A single histidine, held in the loop between a β-strand and a helix, marks the middle of the site studied here on the ParE toxin of a Verrucomicrobiales parDE toxin-antitoxin system. The binder is a nanobody (VHH). Every structure and every outcome below was computed by a structure prediction model, and none has been confirmed by experiment.

Target sequence: MAFEVITHPEVLEELDEAMTYLQGRSLWSAERLLGEYDSHIAKITASPSGYHFVYREYRRINLKRFSYHVIYRVRDTSIYVIALAHDKRHPDYWKHHIQDEEQG

Starting binder sequence: QVQLQESGGGLVQPGGSLTLSCAASGYTFSDYIMGWFRQAPGKENEGVAAILVRLGYTTYADSVKGRFTISRDNAKDTVYLRMNSLKPEDTAIYYCASSRFFSLSVSEYKYWGQGTQVTVSS

Predicted structure:
């Protein structure tokens, strides 16, 4: 059963900000970040329940070469990606994204 | 009220090209994700392409990657679907839709246009 990926728009803004920063230092690093992000979305899709909870029904997967992690949850046959967070960012910053998801 | 109006459909030969347009009104265009969907006779509605209007990020169904391009013109509140290398299998009614979430999932799209017919026949 294939899972559909549904992405909070703030995740794409966070990805864009990270890539823009890296692009100013190394184009290769920005492309690698995008590739790791995509690869980790694929890992979530392949094993949606394979990663640890961090808050209620939300789970976390860490990128390998970058100090970022993805916050997501599973509902029915959908994966909701709600944050791409730098590891040093306040752990609760993304929780207002939950309110946006509940409005949709 | 949100309104979406598609245009640009028609008859085209296999291998041909066609560009669809979707004019949006009644909301702040840049706050939304816009998607193209299609429904062939006897088949379920399926996602074709989506764009995050503000940043220009795009995603495509595997069946159209490399052939179709979604784009936007924020000055005209319009999204486009450029379809190249068209095949008979691309024959469908094409719908423009809007969502608050970046997805190709039909269920995530709240506002829909009326549709425009694309027919690819030899």
């Amino acid at each position: 059963m294939a899972f559909e990926v549904i992405t909070h728009p703030e995740v794409l803004e966070e990805l864009d900000e990270a890539m823009t920063y890296l692009q100013g230092r190394s184009l290769w690093s920005a492309e690698r970040l995008l590739g790791e992000y995509d690869s980790h979305i694929a890992k979530i899709t392949a094993s949606p329940s394979g990663y640890h909870f961090v808050y209620r029904e939300y789970r976390r997967i860490n990128l390998k070469r970058f100090s970022y992690h993805v916050i997501y949850r599973v509902r029915d046959t959908s994966i909701y990606v709600i944050a791409l967070a730098h590891d040093k960012r306040h752990p609760d910053y993304w929780k207002h994204h939950i309110q946006d998801e509940e409005q949709g | 009220q949100v309104q979406l109006q598609e245009s640009g459909g028609g008859l085209v030969q296999p291998g041909g090209s066609l560009t669809l347009s979707c004019a949006a009104s009644g909301y702040t265009f840049s706050d939304y994700i816009m998607g193209w969907f299609r429904q062939a006779p006897g088949k379920e509605n399926e996602g074709v392409a989506a764009i995050l209007v503000r940043l220009g990020y795009t995603t495509y169904a595997d069946s159209v990657k490399g052939r179709f391009t979604i784009s936007r013109d924020n000055a005209k509140d319009t999204v486009y679907l450029r379809m190249n290398s068209l095949k008979p299998e691309d024959t469908a009614i094409y719908y423009c839709a809007s969502s608050r979430f970046f997805s190709l999932s039909v269920s995530e799209y709240k506002y829909w246009g009326q549709g425009t017919q694309v027919t690819v026949s030899s």

Numbering runs sequentially along each chain, so it does not follow antibody numbering schemes. On the target, the histidine is H8. Before it comes the strand E4, V5, I6 and T7, and after it the helix that carries P9, L12, E13, L15 and D16. The strand residues Y80, V81 and I82 and the helix residue E101 complete the site, which is therefore a greasy surface edged with acidic groups. In the starting model, the binder's second CDR lay along the target helix, with L52, L55 and Y57 on its nonpolar side and R54 in a salt bridge with E13. The third CDR covered the strands through F101, F102, S103, S105 and E108. From the first CDR, I33 reached P9. Replacements were tried in turn on the parent sequence, meaning the best design so far.

### L52F

In CDR2 of the binder, L52 packed on the target's L12. The replacement exchanged a branched aliphatic side chain for a flat aromatic one. The L52F mutant was predicted to grip the target much more firmly than the parent sequence, and it became the new parent. F52 packed on P9 and E13 as well as L12. The larger aromatic surface probably covers more of the nonpolar helix face.

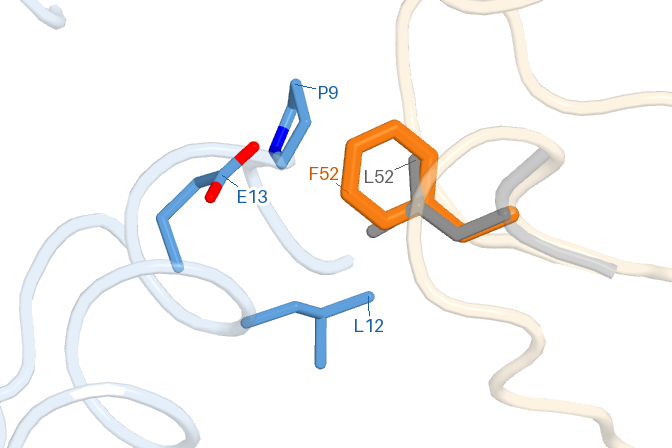
Close-up of L52F near target residues P9, L12 and E13, with the old side chain gray, the new one orange and the target's residues blue. Each close-up shows one of several predicted models, with close polar atoms joined by dashes; some don't hold up in repeat predictions, and the text doesn't count them.

### F101P

F101, in CDR3 of the binder, packed on the target's I6 and H8. Proline is smaller, not aromatic, and restricts the backbone. Predicted binding to the target, given F101P, dropped steeply, and the parent sequence was kept. The model found no placement of P101 that it trusted, so there are no new contacts to read. Loss of the aromatic ring, a stiffer loop, or both could be responsible.

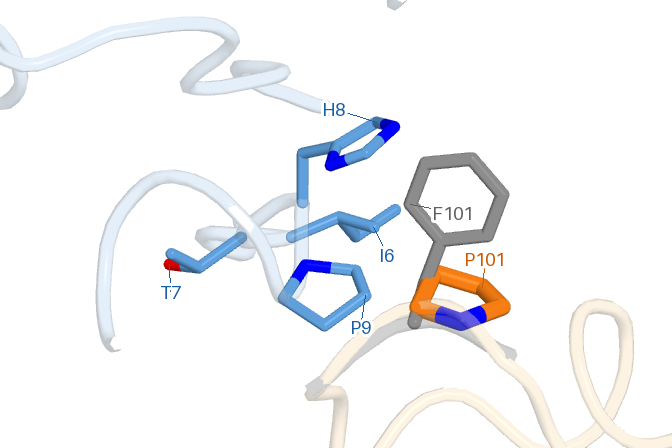
Close-up of F101P, with the mutant laid onto the earlier design's pose, near target residues I6, T7, H8 and P9.

### I33A/F52L

This mutant shortened I33 in CDR1, which made only slight contact with the target's P9, and returned F52 to leucine. F52 had been packing on P9, L12 and E13. As long as I33A/F52L was included, the binder was expected to underperform the parent sequence by a wide margin, so neither replacement was retained. Neither new side chain was placed with confidence. Undoing L52F would by itself be expected to cost a great deal, so the share due to I33A cannot be read from this pair.

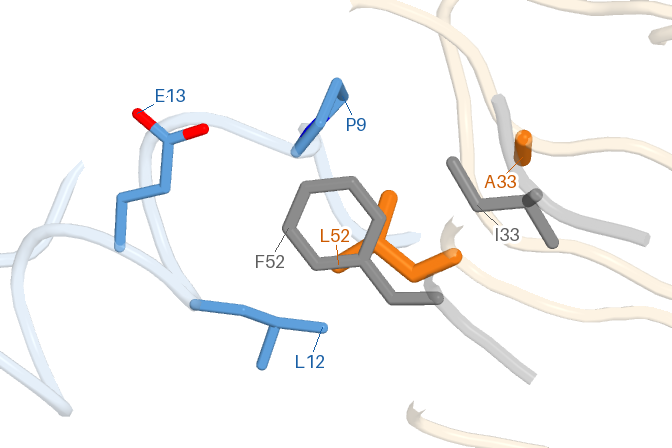
Close-up of I33A/F52L near target residues P9, L12 and E13.

### F52E

The same binder position, F52, still packed on P9, L12 and E13 of the target. Here its aromatic ring was replaced by an acidic side chain. As a result of F52E, predicted affinity decreased sharply, and F52 stayed in the parent. E52 kept only the contact with L12. A negative charge is probably a poor match for a nonpolar patch that also lies beside the target's own acidic E13.

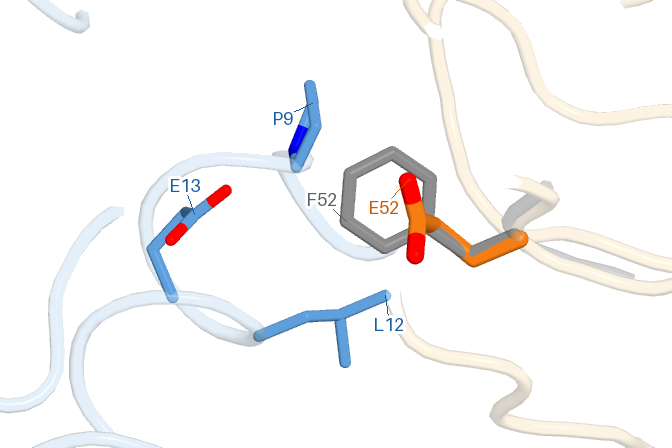
Close-up of F52E near target residues P9, L12 and E13.

### Y57F

Y57, at the far end of the binder's CDR2, packed on the target's L12 and formed a hydrogen bond to D16. The replacement removed only the hydroxyl group. Bearing Y57F, the binder was predicted to bind the target more strongly, a clear gain, and F57 was carried forward. The hydrogen bond was gone, but F57 packed on L12, L15 and D16. The less polar ring probably suits the two leucines well enough to outweigh the lost bond.

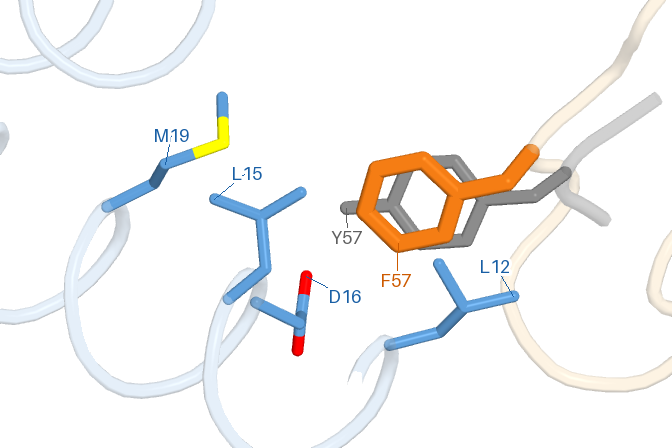
Close-up of Y57F near target residues L12, L15, D16 and M19.

### L55K/L104Y

L55, in the binder's CDR2, packed on the target's L12, E13 and D16, while L104 in CDR3 had no steady contact with the target. The mutant placed a positive charge at the first position and an aromatic ring at the second. What L55K/L104Y did to predicted binding was weaken it severely, and both leucines were kept. Neither new residue was positioned reliably. Lysine might have been expected to pair with E13 or D16, but any such attraction did not rescue the mutant, and the two effects cannot be separated.

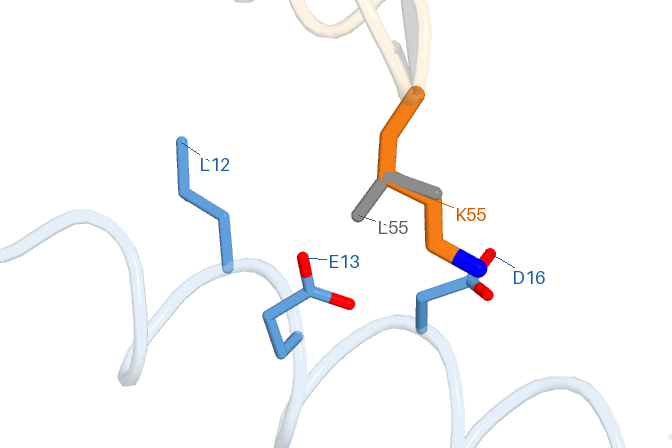
Close-up of L55K from the double mutant, laid onto the earlier design's pose, near target residues L12, E13 and D16.

### F52L/R54A

Two neighbors in the binder's CDR2 were changed together. F52 packed on the target's P9 and L12, and R54 formed a salt bridge with E13. The F52L/R54A mutant was predicted to grip the target far less firmly than the parent sequence, which remained unchanged. L52 kept L12 but lost P9, and A54 made no lasting contact. The smaller nonpolar surface and the missing charge pair are both plausible causes, though the pair does not show how much each contributed.

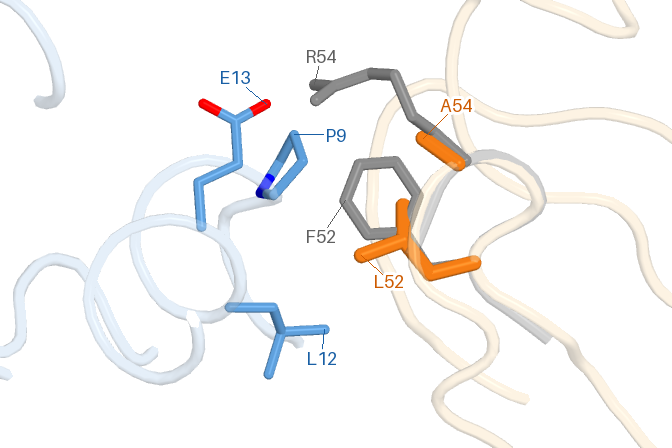
Close-up of F52L/R54A near target residues P9, L12 and E13.

### F52Y/F101W

This mutant joined a change in CDR2 to one in CDR3. F52 packed on the target's P9 and L12, and F101 on I6 and H8. Predicted binding to the target, given F52Y/F101W, rose clearly, and both replacements entered the parent sequence. Y52 kept its packing and added a hydrogen bond to E13. W101 reached I6, T7, H8, Y80, I82 and E101. Extra polarity beside the acid and a larger aromatic surface over the strands both fit the gain, but neither was tested alone.

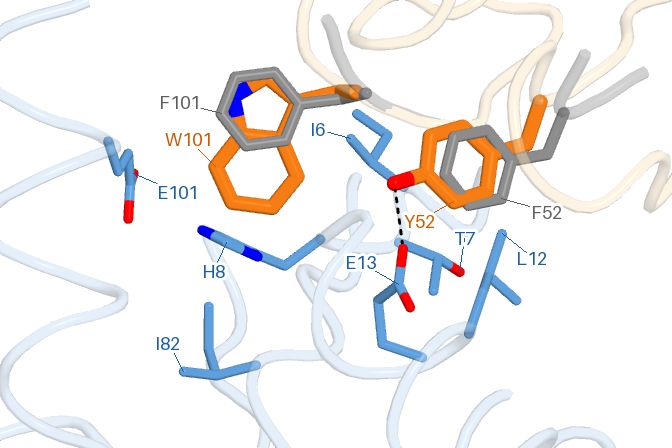
Close-up of F52Y/F101W near target residues I6, T7, H8, L12, E13, I82 and E101.

### F102G

F102, in the binder's CDR3, shared a backbone-to-backbone hydrogen bond with the target's T7, and its ring packed on T7 and L12. Glycine keeps the backbone but removes the side chain. As long as F102G was included, the binder was expected to fall far short of the parent sequence, and F102 was retained. No dependable position for G102 emerged. Loss of the aromatic packing is the likeliest reason, perhaps aided by the greater flexibility of glycine.

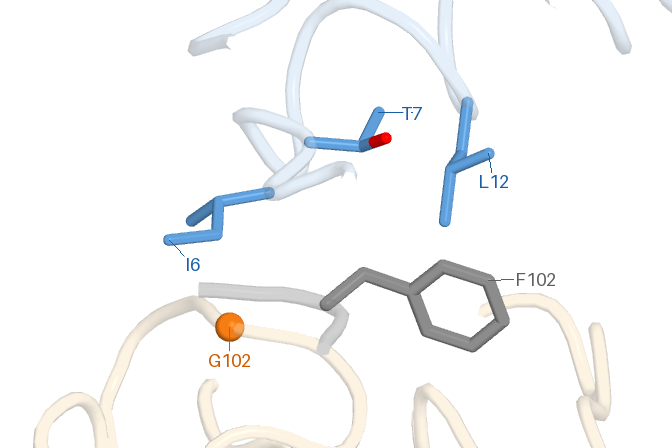
Close-up of F102G, with the mutant laid onto the earlier design's pose, near target residues I6, T7 and L12.

### I33V/S103D

In CDR1 of the binder, I33 only grazed the target's P9. In CDR3, S103 packed on I6. The mutant trimmed the first side chain slightly and gave the second a negative charge. As a result of I33V/S103D, predicted affinity decreased sharply, and neither change was adopted. V33 had no steady contact, whereas D103 still packed on I6. A charge against a nonpolar isoleucine is a plausible burden, but the pair leaves the blame undivided.

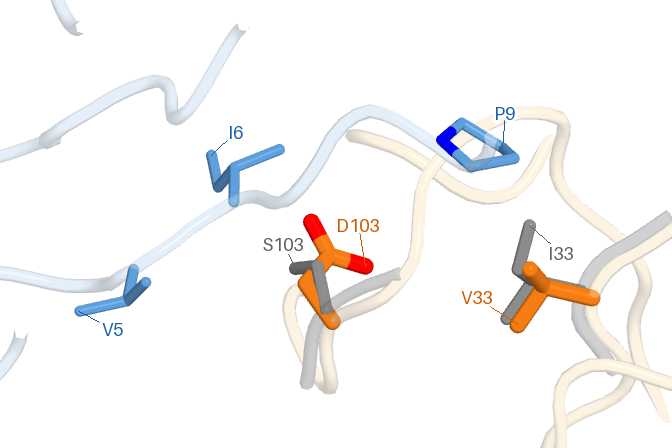
Close-up of I33V/S103D near target residues V5, I6 and P9.

### S105K/E108Y

Both positions lie in the binder's CDR3. S105 formed a hydrogen bond to the target's E4, while E108 packed on I6 and formed a hydrogen bond to Y80. Bearing S105K/E108Y, the binder was predicted to bind the target much less strongly, and the parent sequence stood. Yet K105 packed on E4, formed a salt bridge with it and made a hydrogen bond to S78. Y108 packed on I6 and Y80 and kept the hydrogen bond to Y80. These contacts look richer than the old ones and do not explain the loss.

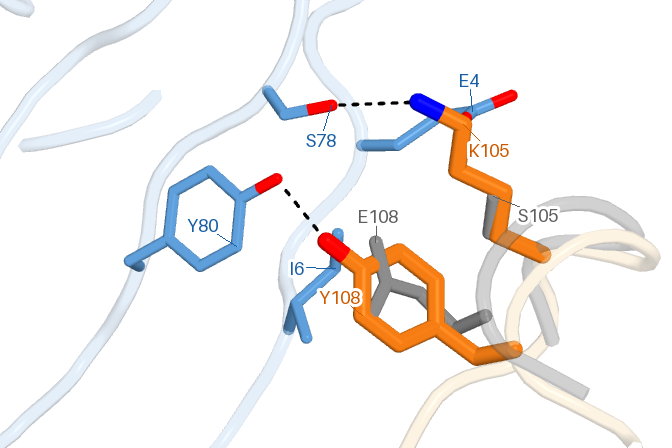
Close-up of S105K/E108Y near target residues E4, I6, S78 and Y80.

### L55M

L55, in the binder's CDR2, packed on the target's E13 and D16. Methionine is also nonpolar, but unbranched and more flexible. What L55M did to predicted binding was weaken it greatly, so L55 was kept. M55 still packed on E13 and D16, although F57 elsewhere in the loop lost its contact with L15. That small shift may reflect a poorer fit of the loop, but it seems slight beside so large a drop.

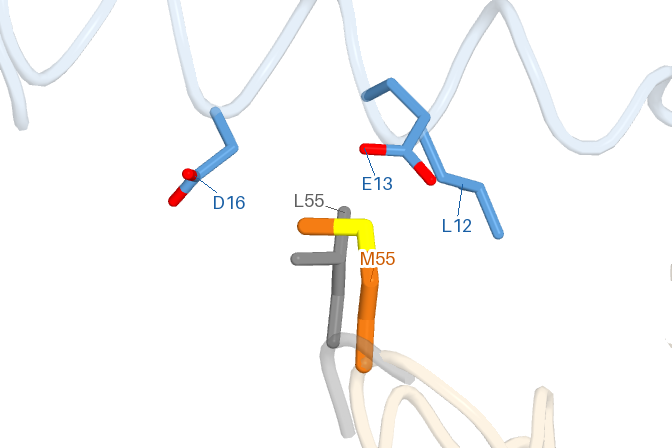
Close-up of L55M near target residues L12, E13 and D16.

### E108V

In the binder's CDR3, E108 packed on the target's I6 and formed a hydrogen bond to Y80. Valine is shorter and uncharged. The E108V mutant was predicted to grip the target about as firmly as the parent sequence, which was left as it was. V108 kept I6 but lost the bond to Y80, while the side chain of S103 gained a hydrogen bond to the backbone of V5. That new bond may have offset the lost one.

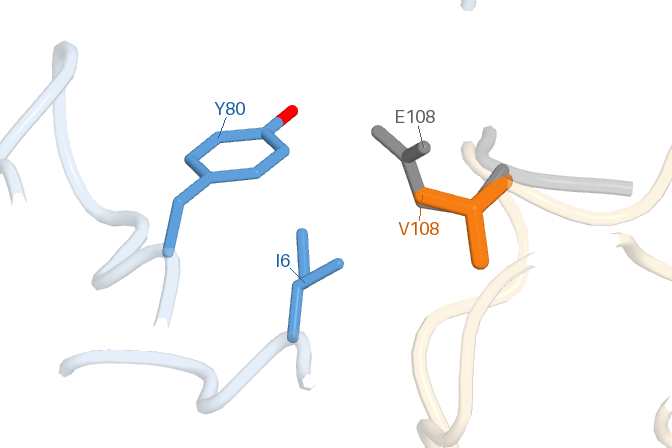
Close-up of E108V near target residues I6 and Y80.

### E108L

The same glutamate, E108, with its packing on I6 and hydrogen bond to Y80 of the target, was next replaced by leucine, which is larger than valine. Predicted binding to the target, given E108L, dropped clearly, and E108 remained. L108 packed on I6 but made no bond to Y80. Unlike the valine mutant, this one showed no new hydrogen bond elsewhere, which may be why the loss went uncompensated.

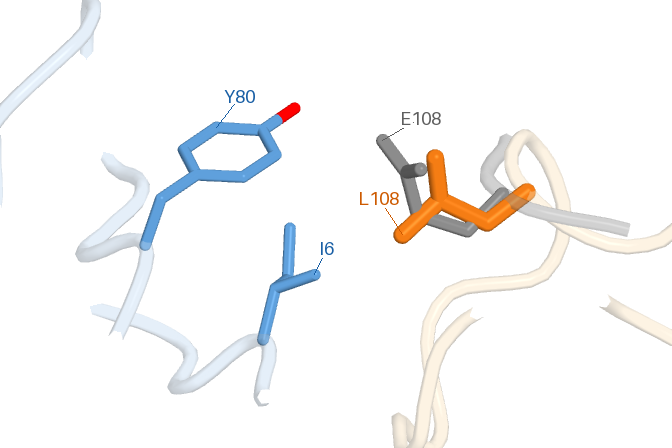
Close-up of E108L near target residues I6 and Y80.

### L55G/S103G

Here two binder side chains were removed at once: L55 in CDR2, which packed on the target's E13 and D16, and S103 in CDR3, which packed on I6. As long as L55G/S103G was included, the binder was expected to perform far worse than the parent sequence, and both residues were retained. G55 lost its contacts and G103 made only a marginal one with V5. Y52 gained a hydrogen bond to the backbone of P9, and S105 packed on I6. These gains evidently did not make up for the lost side chains, whose separate costs remain unknown.

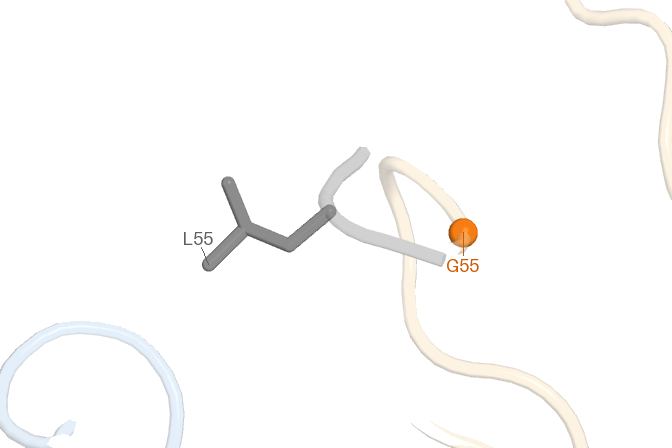
Close-up of L55G from the double mutant, with the old binder laid onto the new pose and no target residue close enough to be drawn.

### W101N

W101, in the binder's CDR3, packed on the target's I6, T7, H8, Y80, I82 and E101. Asparagine is much smaller and polar. As a result of W101N, predicted affinity decreased sharply, and W101 was kept. The model gave no trustworthy position for N101. A small polar group probably cannot replace the broad aromatic surface that covered this largely nonpolar patch.

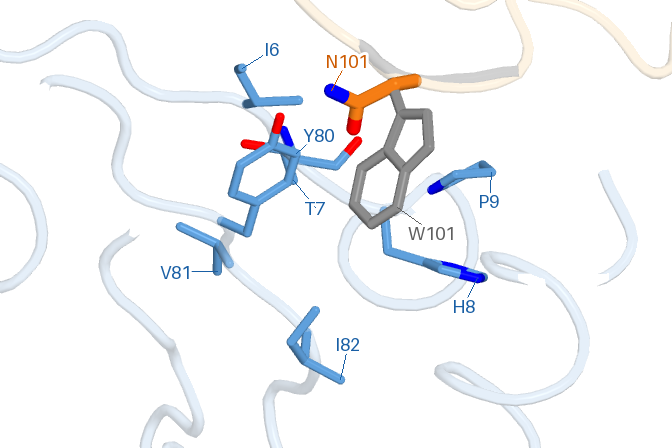
Close-up of W101N, with the mutant laid onto the earlier design's pose, near target residues I6, T7, H8, P9, Y80, V81 and I82.

### Final design and lessons

The best design overall was the parent sequence left after the last trial. It differs from the start by L52Y, Y57F and F101W, and its predicted binding is far stronger.

Final binder sequence: QVQLQESGGGLVQPGGSLTLSCAASGYTFSDYIMGWFRQAPGKENEGVAAIYVRLGFTTYADSVKGRFTISRDNAKDTVYLRMNSLKPEDTAIYYCASSRWFSLSVSEYKYWGQGTQVTVSS

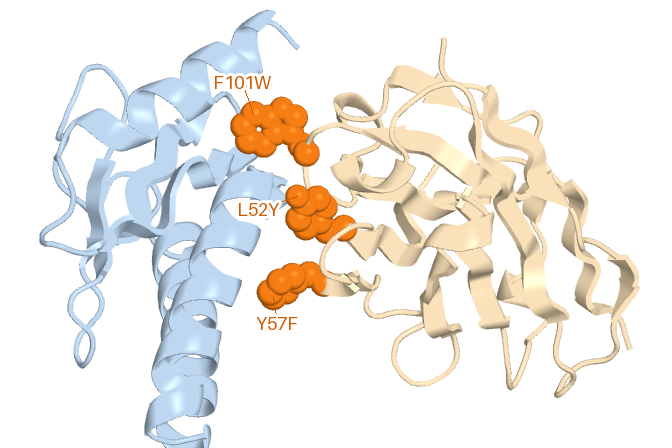
The whole final complex, with the target pale blue, the binder pale orange and the side chains that differ from the start shown as orange spheres.

The predictions favor a binder that lays aromatic side chains over both halves of this site. Against the target helix, position 52 wants an aromatic ring: phenylalanine far surpassed leucine and glutamate, and tyrosine was accepted alongside F101W. Position 57 favors phenylalanine over tyrosine, near L12 and L15. Position 55 favors leucine. Even methionine was costly there, and lysine and glycine failed in pairs. R54 offers a sensible charge partner for E13, although its removal was tested only together with F52L.

Against the strands, position 101 wants a large aromatic residue, since proline and asparagine each cost a great deal. F102 should also stay aromatic. Position 108 is more tolerant: valine matched glutamate, but leucine was worse. The serines at 103 and 105 and the isoleucine at 33 are best left alone for now, because they were changed only in pairs.

The clearest things to avoid are an acidic group at position 52, beside E13, and the loss of aromatic surface at 101 or 102. Added contacts are not a sufficient guide either, as S105K/E108Y showed.